Interviewer: The target is the HTH-type transcriptional regulator BetI from Hyphomicrobiales: MAKRSIKEMRRDELMDAAIEVIGEVGLVNATVAAIAGKAGMSAGLVNHYFDSKQELLALAMRNLSNLFRKDILDILPADATPGERLRAIVDGSFSPQHFRGAKREAWMQFMMASQSEPAIRHLMRVTGARFVSNIRYAVKGLVPESEIDDVADGIAAMIDGFFWQIAADYDEEDFERARRICWRYVCLVIPSAGSAGQTARAVP

The starting nanobody, numbered sequentially along its chain, is: QLQLVESGGGLVQAGGSMRLSCAASGSVSRYLMGWHRQAPGKQRELVAAIFARLIKYDDSVKGRFTISRDNTKNTVYLQMNSLKVEDTAVYYCARLVRFSGFKEYWGQGTQVTVSS

This is the structural model for those sequences.
């Protein structure tokens, strides 16, 4: 059961507004005034919650990544099997809600900015590592320890490839195709790693 | 493993033009591809990037340089026009995918020297 203070709720509203503004006008043109206006707040109130535009944009990127992760992992039951966890990661990574409206454009804007802005590049690296770590956690019980990193990296690579293709060149049919192809890959690499694949096939 | 090989560099007079090529051993389609440069004593800086339909240029080259790609040849290009002495640098081609822990891929670089 999650608790959120009024301050945390306001910060979430600002980060959501930042994502919308970034999607509408791009990262460079996303000003504190534009974000405050989108959130229904004064610029003075916004400055209460962060020390700089750079901090606000970094928090907005982190928020976008957290919403992505929350949609995938927070709804899993406590007794989810490693295979069920991997399935949720694959299916959730290709949910249309991550690509609608300003979110799709914001992802692309952050990706482009990471080429020239060290702070954004660092955040992309950290959020990517967290995503891989979630996959490693699910893979850990399914393959020998010596294979965990290679298998997790391969699954992450497959998901990442389709994610950015869909972000770059949206096509509704690509969601189902990406889910199907990525899951087939998971099934190939897990059974090929040994007895853990038999556990992942618990449903005959 | 992806290999990137730059070509087309050399000596050119100020005001001249030059085209750099980056041949990749794998697909460049729908990946974030970029040209960076490093002048002596300076930090490596982005020159141009391409990701699907999105293109970004550094302000110092906007209007003079054009990035493009040929997906059938797995090649990325940098057309450089109206060259200035300050464009002198080693130019690197890169594929940067750092969302899920992938390695960055960099070419060996090609020297561009602009003489006055």
């Amino acid at each position: 059961m999650a608790k959120r203070s009024i301050k945390e709720m306001r910060r979430d509203e600002l980060m959501d507004a930042a994502i919308e503004v970034i999607g509408e006008v791009g990262l460079v043109n996303a000003t504190v005034a534009a974000i405050a206006g989108k959130a229904g707040m004064s610029a003075g109130l916004v400055n209460h919650y962060f020390d700089s535009k750079q901090e606000l944009l970094a928090l907005a990127m982190r928020n976008l990544s957290n919403l992505f992760r929350k949609d995938i992992l927070d709804i899993l039951p406590a007794d989810a099997t490693p295979g069920e966890r991997l399935r949720a990661i694959v299916d959730g990574s290709f949910s249309p809600q991550h690509f609608r409206g300003a979110k799709r454009e914001a992802w692309m804007q952050f990706m482009m900015a990471s080429q020239s802005e060290p702070a954004i590049r660092h955040l992309m690296r950290v959020t990517g590592a967290r995503f891989v770590s979630n996959i490693r956690y699910a893979v850990k019980g399914l393959v020998p320890e010596s294979e965990i990193d290679d298998v997790a990296d391969g699954i992450a690579a497959m998901i990442d490839g389709f994610f950015w293709q869909i972000a770059a060149d949206y096509d509704e049919e690509d969601f189902e195709r990406a889910r199907r192809i990525c899951w087939r890959y998971v099934c190939l690499v897990i059974p090929s790693a040994g007895s853990a694949g038999q556990t992942a096939r618990a449903v005959p | 493993q992806l290999q990137l090989v730059e070509s087309g560099g050399g000596l050119v007079q100020a005001g001249g033009s030059m085209r750099l090529s980056c041949a990749a051993s794998g697909s460049v389609s729908r990946y974030l591809m970029g040209w960076h440069r490093q002048a002596p004593g300076k930090q490596r800086e982005l020159v141009a990037a391409i990701f699907a339909r999105l293109i970004k240029y550094d302000d110092s080259v906007k209007g003079r340089f054009t990035i493009s790609r040929d997906n059938t040849k797995n090649t990325v290009y940098l057309q450089m026009n109206s060259l200035k002495v300050e464009d002198t640098a080693v130019y690197y081609c890169a594929r940067l995918v750092r969302f899920s822990g992938f390695k960055e891929y960099w070419g060996q670089g090609t020297q561009v020297t602009v003489s006055s």

Designer: Every structure and effect here is predicted, and none rests on a binding measurement.

Interviewer: In the binder, what do glutamine in place of Arg30 and arginine in place of Ser100 do?

Designer: Expected affinity stays about the same, so the starting design is kept. Neither it nor this mutant has a reliable pose from which to read contacts.

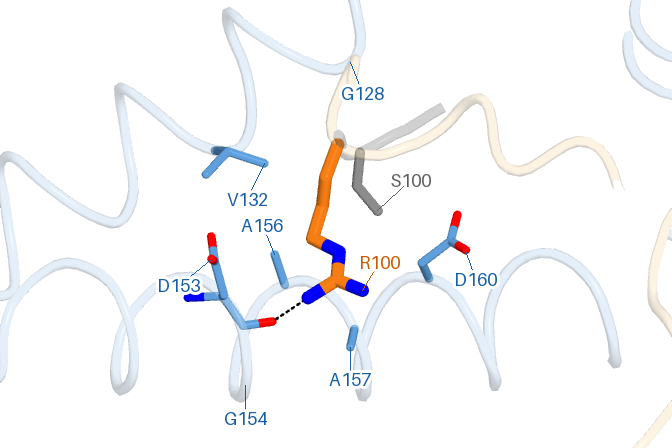
Arginine (new, orange) in place of Ser100 (old, gray), with target residues including Asp153 and Asp160 (blue). Each close-up shows one of several predicted models, with close polar atoms joined by dashes; the text counts only contacts that most of the models share.

Interviewer: What about tyrosine in place of Leu32, phenylalanine in place of Ala52 and asparagine in place of Phe99?

Designer: Together they are expected to reduce affinity. The binder's placement remains too uncertain to say why.

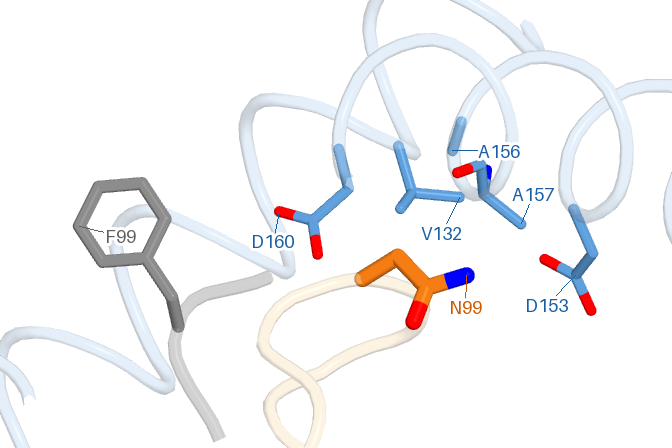
Asparagine in place of Phe99, with target Ala157 and Asp160, the old binder overlaid on the new pose.

Interviewer: And tyrosine in place of Leu32, glutamate in place of Arg98 and leucine in place of Phe99?

Designer: The modelled interface deteriorates, again without a dependable pose. This mutant and the previous one both alter Leu32 and Phe99, but neither isolates a cause.

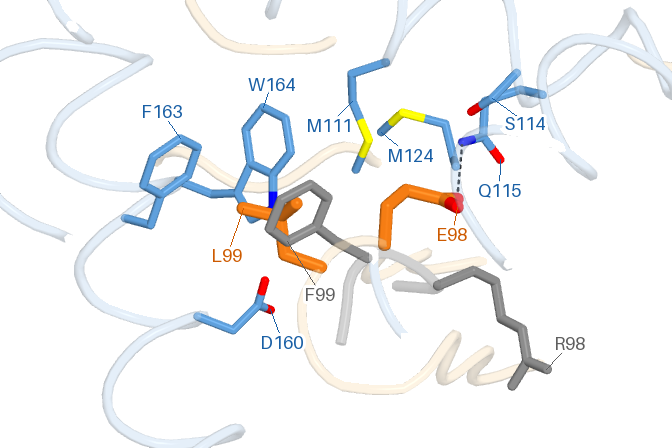
Leucine in place of Phe99 and glutamate in place of Arg98, with target Met111, Asp160 and Trp164.

Interviewer: What does asparagine in place of Leu96 do?

Designer: The modelled interface improves, making this the best design so far. A credible pose emerges, with Asn96 of CDR3 against the target's Gln115. A small amide probably suits that polar neighbour better than leucine does.

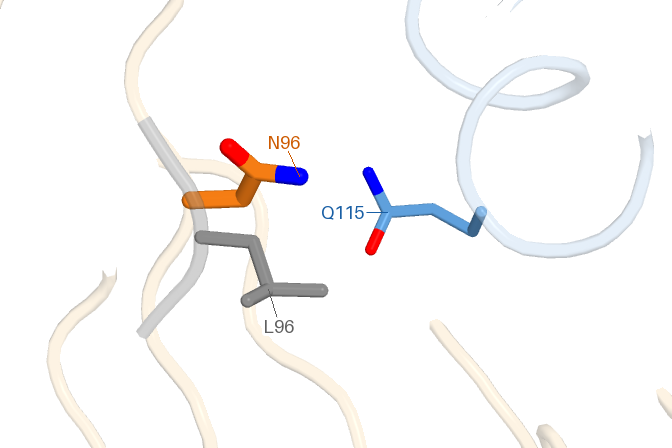
Asparagine in place of Leu96, with target Gln115.

Interviewer: Keeping Asn96, what about glycine in place of Leu32?

Designer: That is expected to reduce affinity sharply. Leu32, in CDR1, rests against the target's Met111, Met112 and Gln115. Glycine has no side chain to cover them, which may be why the pose becomes uncertain.

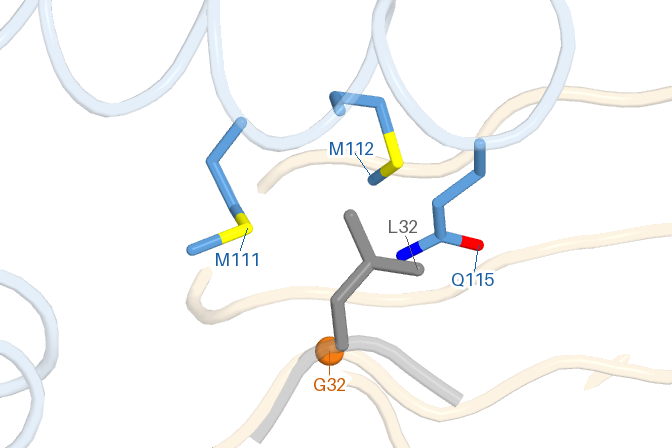
Glycine in place of Leu32, with target Met111, Met112 and Gln115.

Interviewer: How about histidine in place of Arg53 and tyrosine in place of Phe102?

Designer: The pair is expected to enhance affinity, and both carry forward. Neither old residue has a lasting contact. His53, in CDR2, now hydrogen-bonds to target Glu105 and lies against Met108, while Tyr102 meets target Arg121. Elsewhere, the binder's Arg30 gains a hydrogen bond to the backbone of target Asp169, and its Phe99 reaches target Thr127.

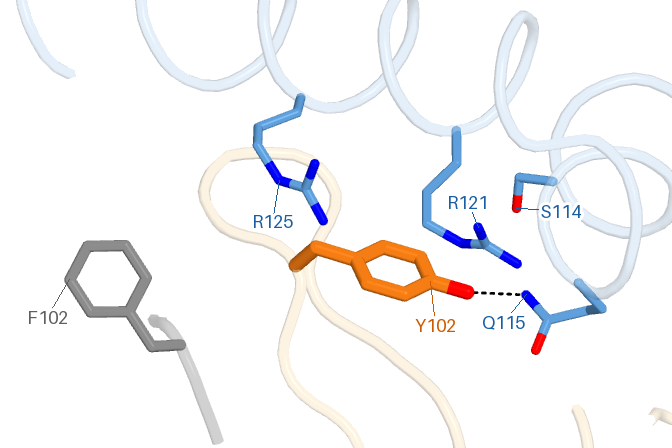
Tyrosine in place of Phe102, with target Arg121 and Arg125, the old binder overlaid on the new pose.

Interviewer: What follows from aspartate in place of Arg30, serine in place of His53 and serine in place of Val97?

Designer: The modelled interface deteriorates badly, leaving no trustworthy pose. The mutant gives up Arg30's salt bridge to target Asp174, His53's bond to target Glu105 and Val97's faint contacts. Their separate costs are unknown.

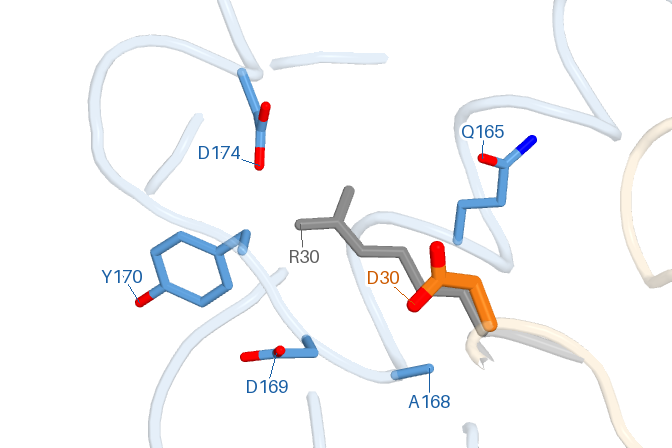
Aspartate in place of Arg30, with target Asp169 and Asp174, the mutant overlaid on the earlier pose.

Interviewer: And leucine in place of Phe51, isoleucine in place of Leu54 and arginine in place of Tyr102?

Designer: These should greatly reduce predicted affinity, and the pose becomes unreliable. Phe51 and Leu54 cover a largely nonpolar patch around target Met108, which differently shaped side chains may fit poorly. Arg102 could also repel target Arg121.

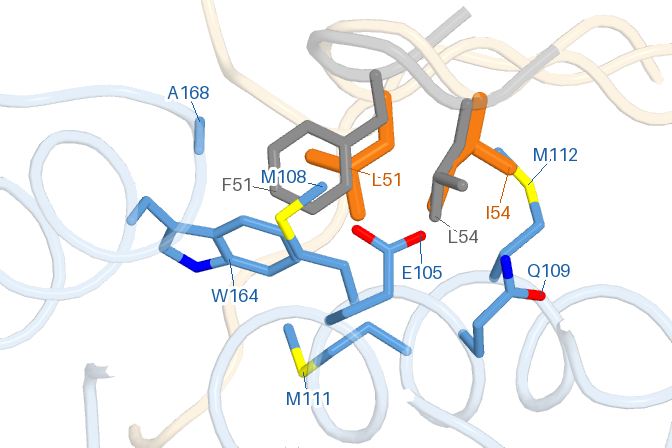
Leucine in place of Phe51 and isoleucine in place of Leu54, with target Met108, Met112 and Trp164.

Interviewer: What about glutamine in place of Tyr31?

Designer: The modelled interface fares about the same, so Tyr31 stays. Its hydrogen bond and packing with target Gln165 dwindle to a glancing touch, suggesting that they contribute little.

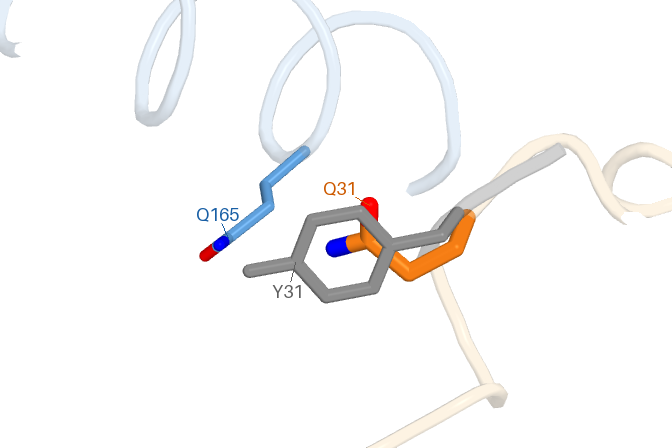
Glutamine in place of Tyr31, with target Gln165.

Interviewer: What happens with alanine in place of His53 and methionine in place of both Arg98 and Phe99?

Designer: The modelled interface deteriorates severely. Ala53 loses the bond to target Glu105. Met98 trades target Ala157 for Met111, Met124 and Trp164, while Met99 stays against target Trp107 and Trp164. That packing apparently cannot offset losing the histidine, the phenylalanine ring or both.

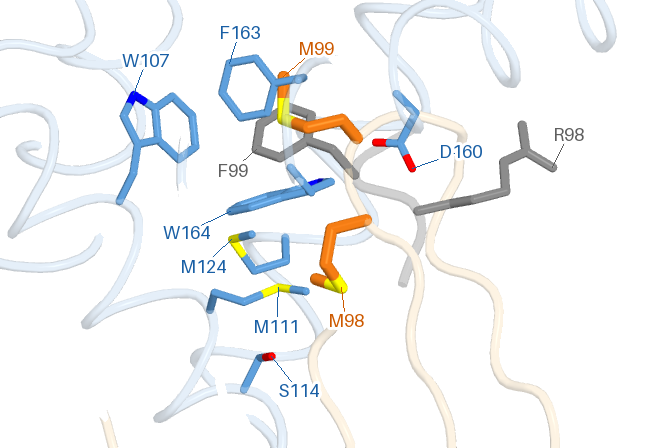
Methionine in place of Arg98 and Phe99, with target Trp107, Met124 and Trp164.

Interviewer: And asparagine in place of Leu32 with phenylalanine in place of Glu104?

Designer: They are expected to reduce affinity substantially. Asn32 hydrogen-bonds to the target's Gln115 and Met111 backbone, Phe104 reaches that same glutamine, and further bonds appear elsewhere. These gains don't explain the outcome, though losing leucine's nonpolar cover of target Met112 might.

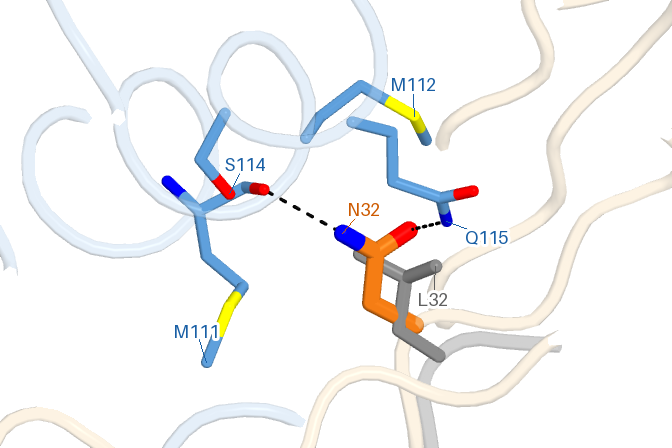
Asparagine in place of Leu32, with target Met111, Met112 and Gln115.

Interviewer: What does phenylalanine in place of Tyr31 do?

Designer: Predicted affinity hardly moves, and the change is left out. The ring still lies against target Gln165 without the hydrogen bond, so that bond again looks dispensable.

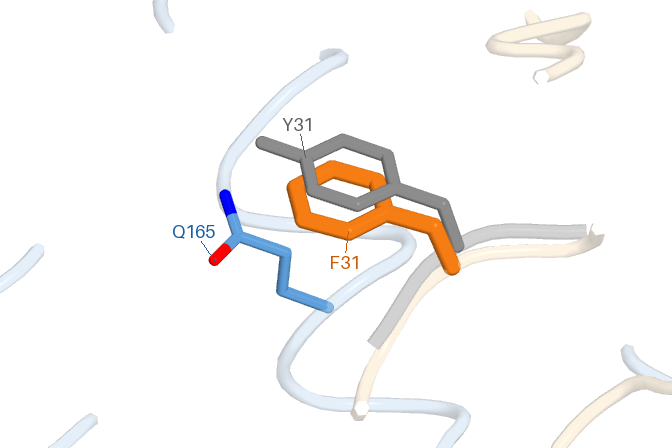
Phenylalanine in place of Tyr31, with target Gln165.

Interviewer: And phenylalanine in place of Tyr102?

Designer: Expected affinity holds level, so Tyr102 remains. Phenylalanine loses the contact with target Arg121 at no clear cost, which suggests that His53 supplies most of the earlier paired gain.

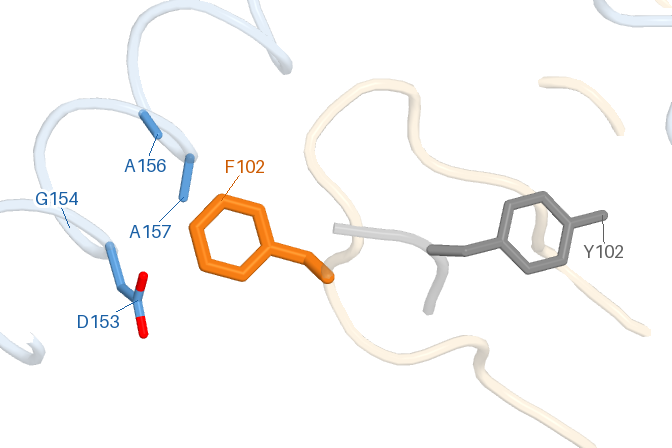
Phenylalanine in place of Tyr102, with target Asp153 and Ala157, the old binder overlaid on the new pose.

Interviewer: How about aspartate in place of Arg30, valine in place of Ala52 and phenylalanine in place of Arg98?

Designer: The modelled interface improves, and all three join the best design so far. The pose shifts. Where Arg98 meets only target Ala157, Phe98 nestles among the target's Trp107, Met111, Met124, Thr127, Gly128 and Trp164, its backbone bonding to Asp160. Neighbouring Phe99 gains target Phe68, Phe131 and Ile159, and Val52 adds target Met108.

Asp30 keeps target Gln165 but loses the arginine's salt bridge and hydrogen bond, and binder Tyr31 leaves that glutamine. Burying nonpolar surface plausibly outweighs these losses, though no single change can take the credit.

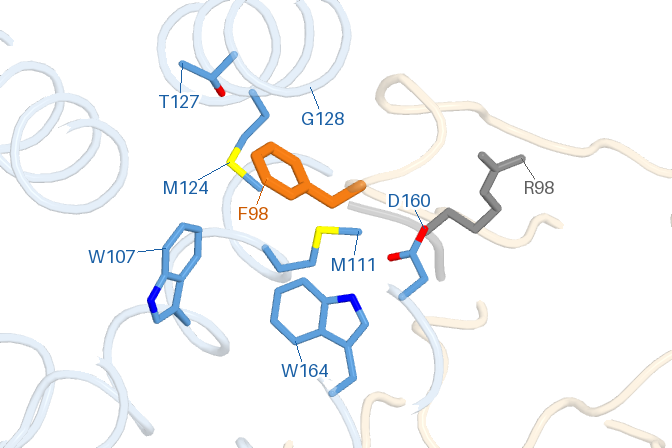
Phenylalanine in place of Arg98, with target Trp107, Met111, Met124 and Trp164.

Interviewer: From there, what about asparagine in place of Ser100 and threonine in place of Tyr102?

Designer: They are expected to reduce affinity steeply. Ser100 hydrogen-bonds to target Asp160 through both backbone and side chain, and asparagine keeps neither bond. In the shifted pose, Tyr102 bonds to target Ser114 and lies along Met111, Arg121, Met124 and Arg125. Threonine, presumably too short, holds none of them.

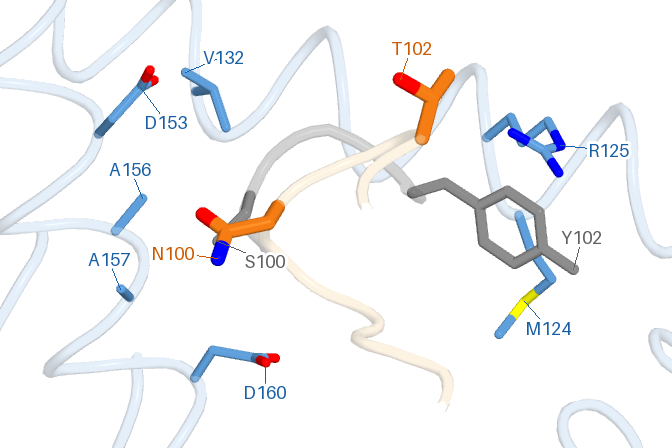
Threonine in place of Tyr102 and asparagine in place of Ser100, with target Met124, Arg125 and Asp160.

Interviewer: And leucine in place of Gly101 with aspartate in place of Tyr102?

Designer: The modelled interface deteriorates drastically, with no settled pose. Gly101 skims the target around Gly128 and Ala129, where leucine may not fit, and aspartate is unlikely to reproduce tyrosine's broad packing.

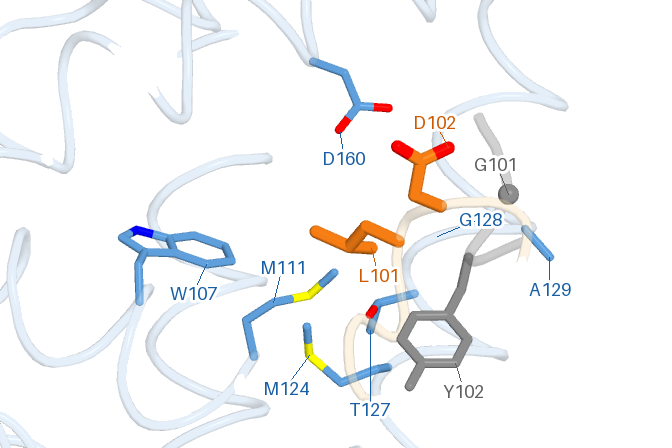
Aspartate in place of Tyr102 and leucine in place of Gly101, overlaid on the earlier pose, with target Met124 and Gly128.

Interviewer: What about tryptophan in place of Asp30 and tyrosine in place of both Leu54 and Phe99?

Designer: This mutant is expected to reduce affinity greatly. Trp30 still meets target Gln165, and Tyr54 gains a bond to target Glu105 as binder His53 loses its own. Tyr99 keeps its backbone bond but leaves the pocket lined by target Phe68, Phe131 and Ile159 for Ala157. Its hydroxyl may be unwelcome in that oily space, although the change isn't isolated.

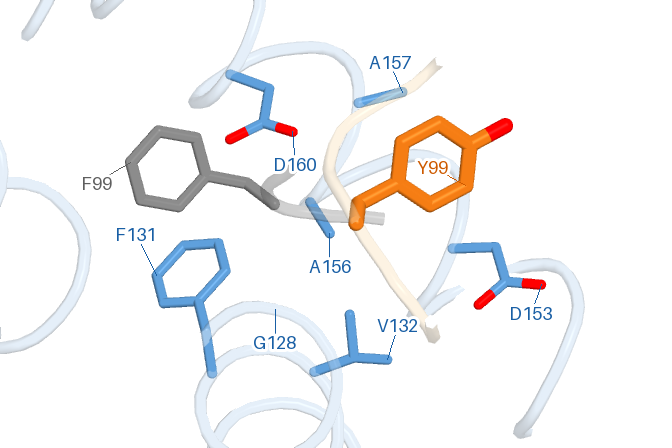
Tyrosine in place of Phe99, with target Phe131, Ala157 and Asp160.

Interviewer: Which design is best overall?

Designer: The one carrying Asp30, Val52, His53, Asn96, Phe98 and Tyr102. Its modelled interface is confidently placed and improves greatly on the start: QLQLVESGGGLVQAGGSMRLSCAASGSVSDYLMGWHRQAPGKQRELVAAIFVHLIKYDDSVKGRFTISRDNTKNTVYLQMNSLKVEDTAVYYCARNVFFSGYKEYWGQGTQVTVSS

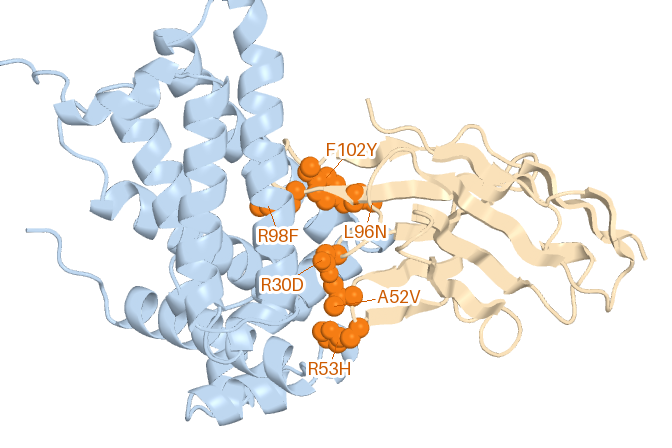
The final complex, with the target pale blue, the binder pale orange and side chains differing from the start as orange spheres.

Interviewer: What does this target want from a binder?

Designer: The predictions favor a nonpolar core built on CDR3. The binder's Phe98 sits among target Trp107, Met124 and Trp164, and its Phe99 among target Phe68, Phe131 and Phe163. Both backbones, along with binder Ser100, hydrogen-bond to target Asp160. Nearby, the favored design has a compact glycine at 101 and a long aromatic side chain at 102.

The binder's hydrophobic Leu32, Phe51, Val52 and Leu54 cover the target's Met108, Met111 and Met112. Polar partners are favored beside that patch: His53 for target Glu105, and Asn96 for target Gln115. Binder position 31 looks tolerant.

The predictions argue against stripping away Leu32's side chain. Less certainly, since those changes come in groups, they disfavor polar residues at binder positions 32 and 99, and short or charged ones at 102. Extra hydrogen bonds appear to be a poor trade for lost nonpolar packing.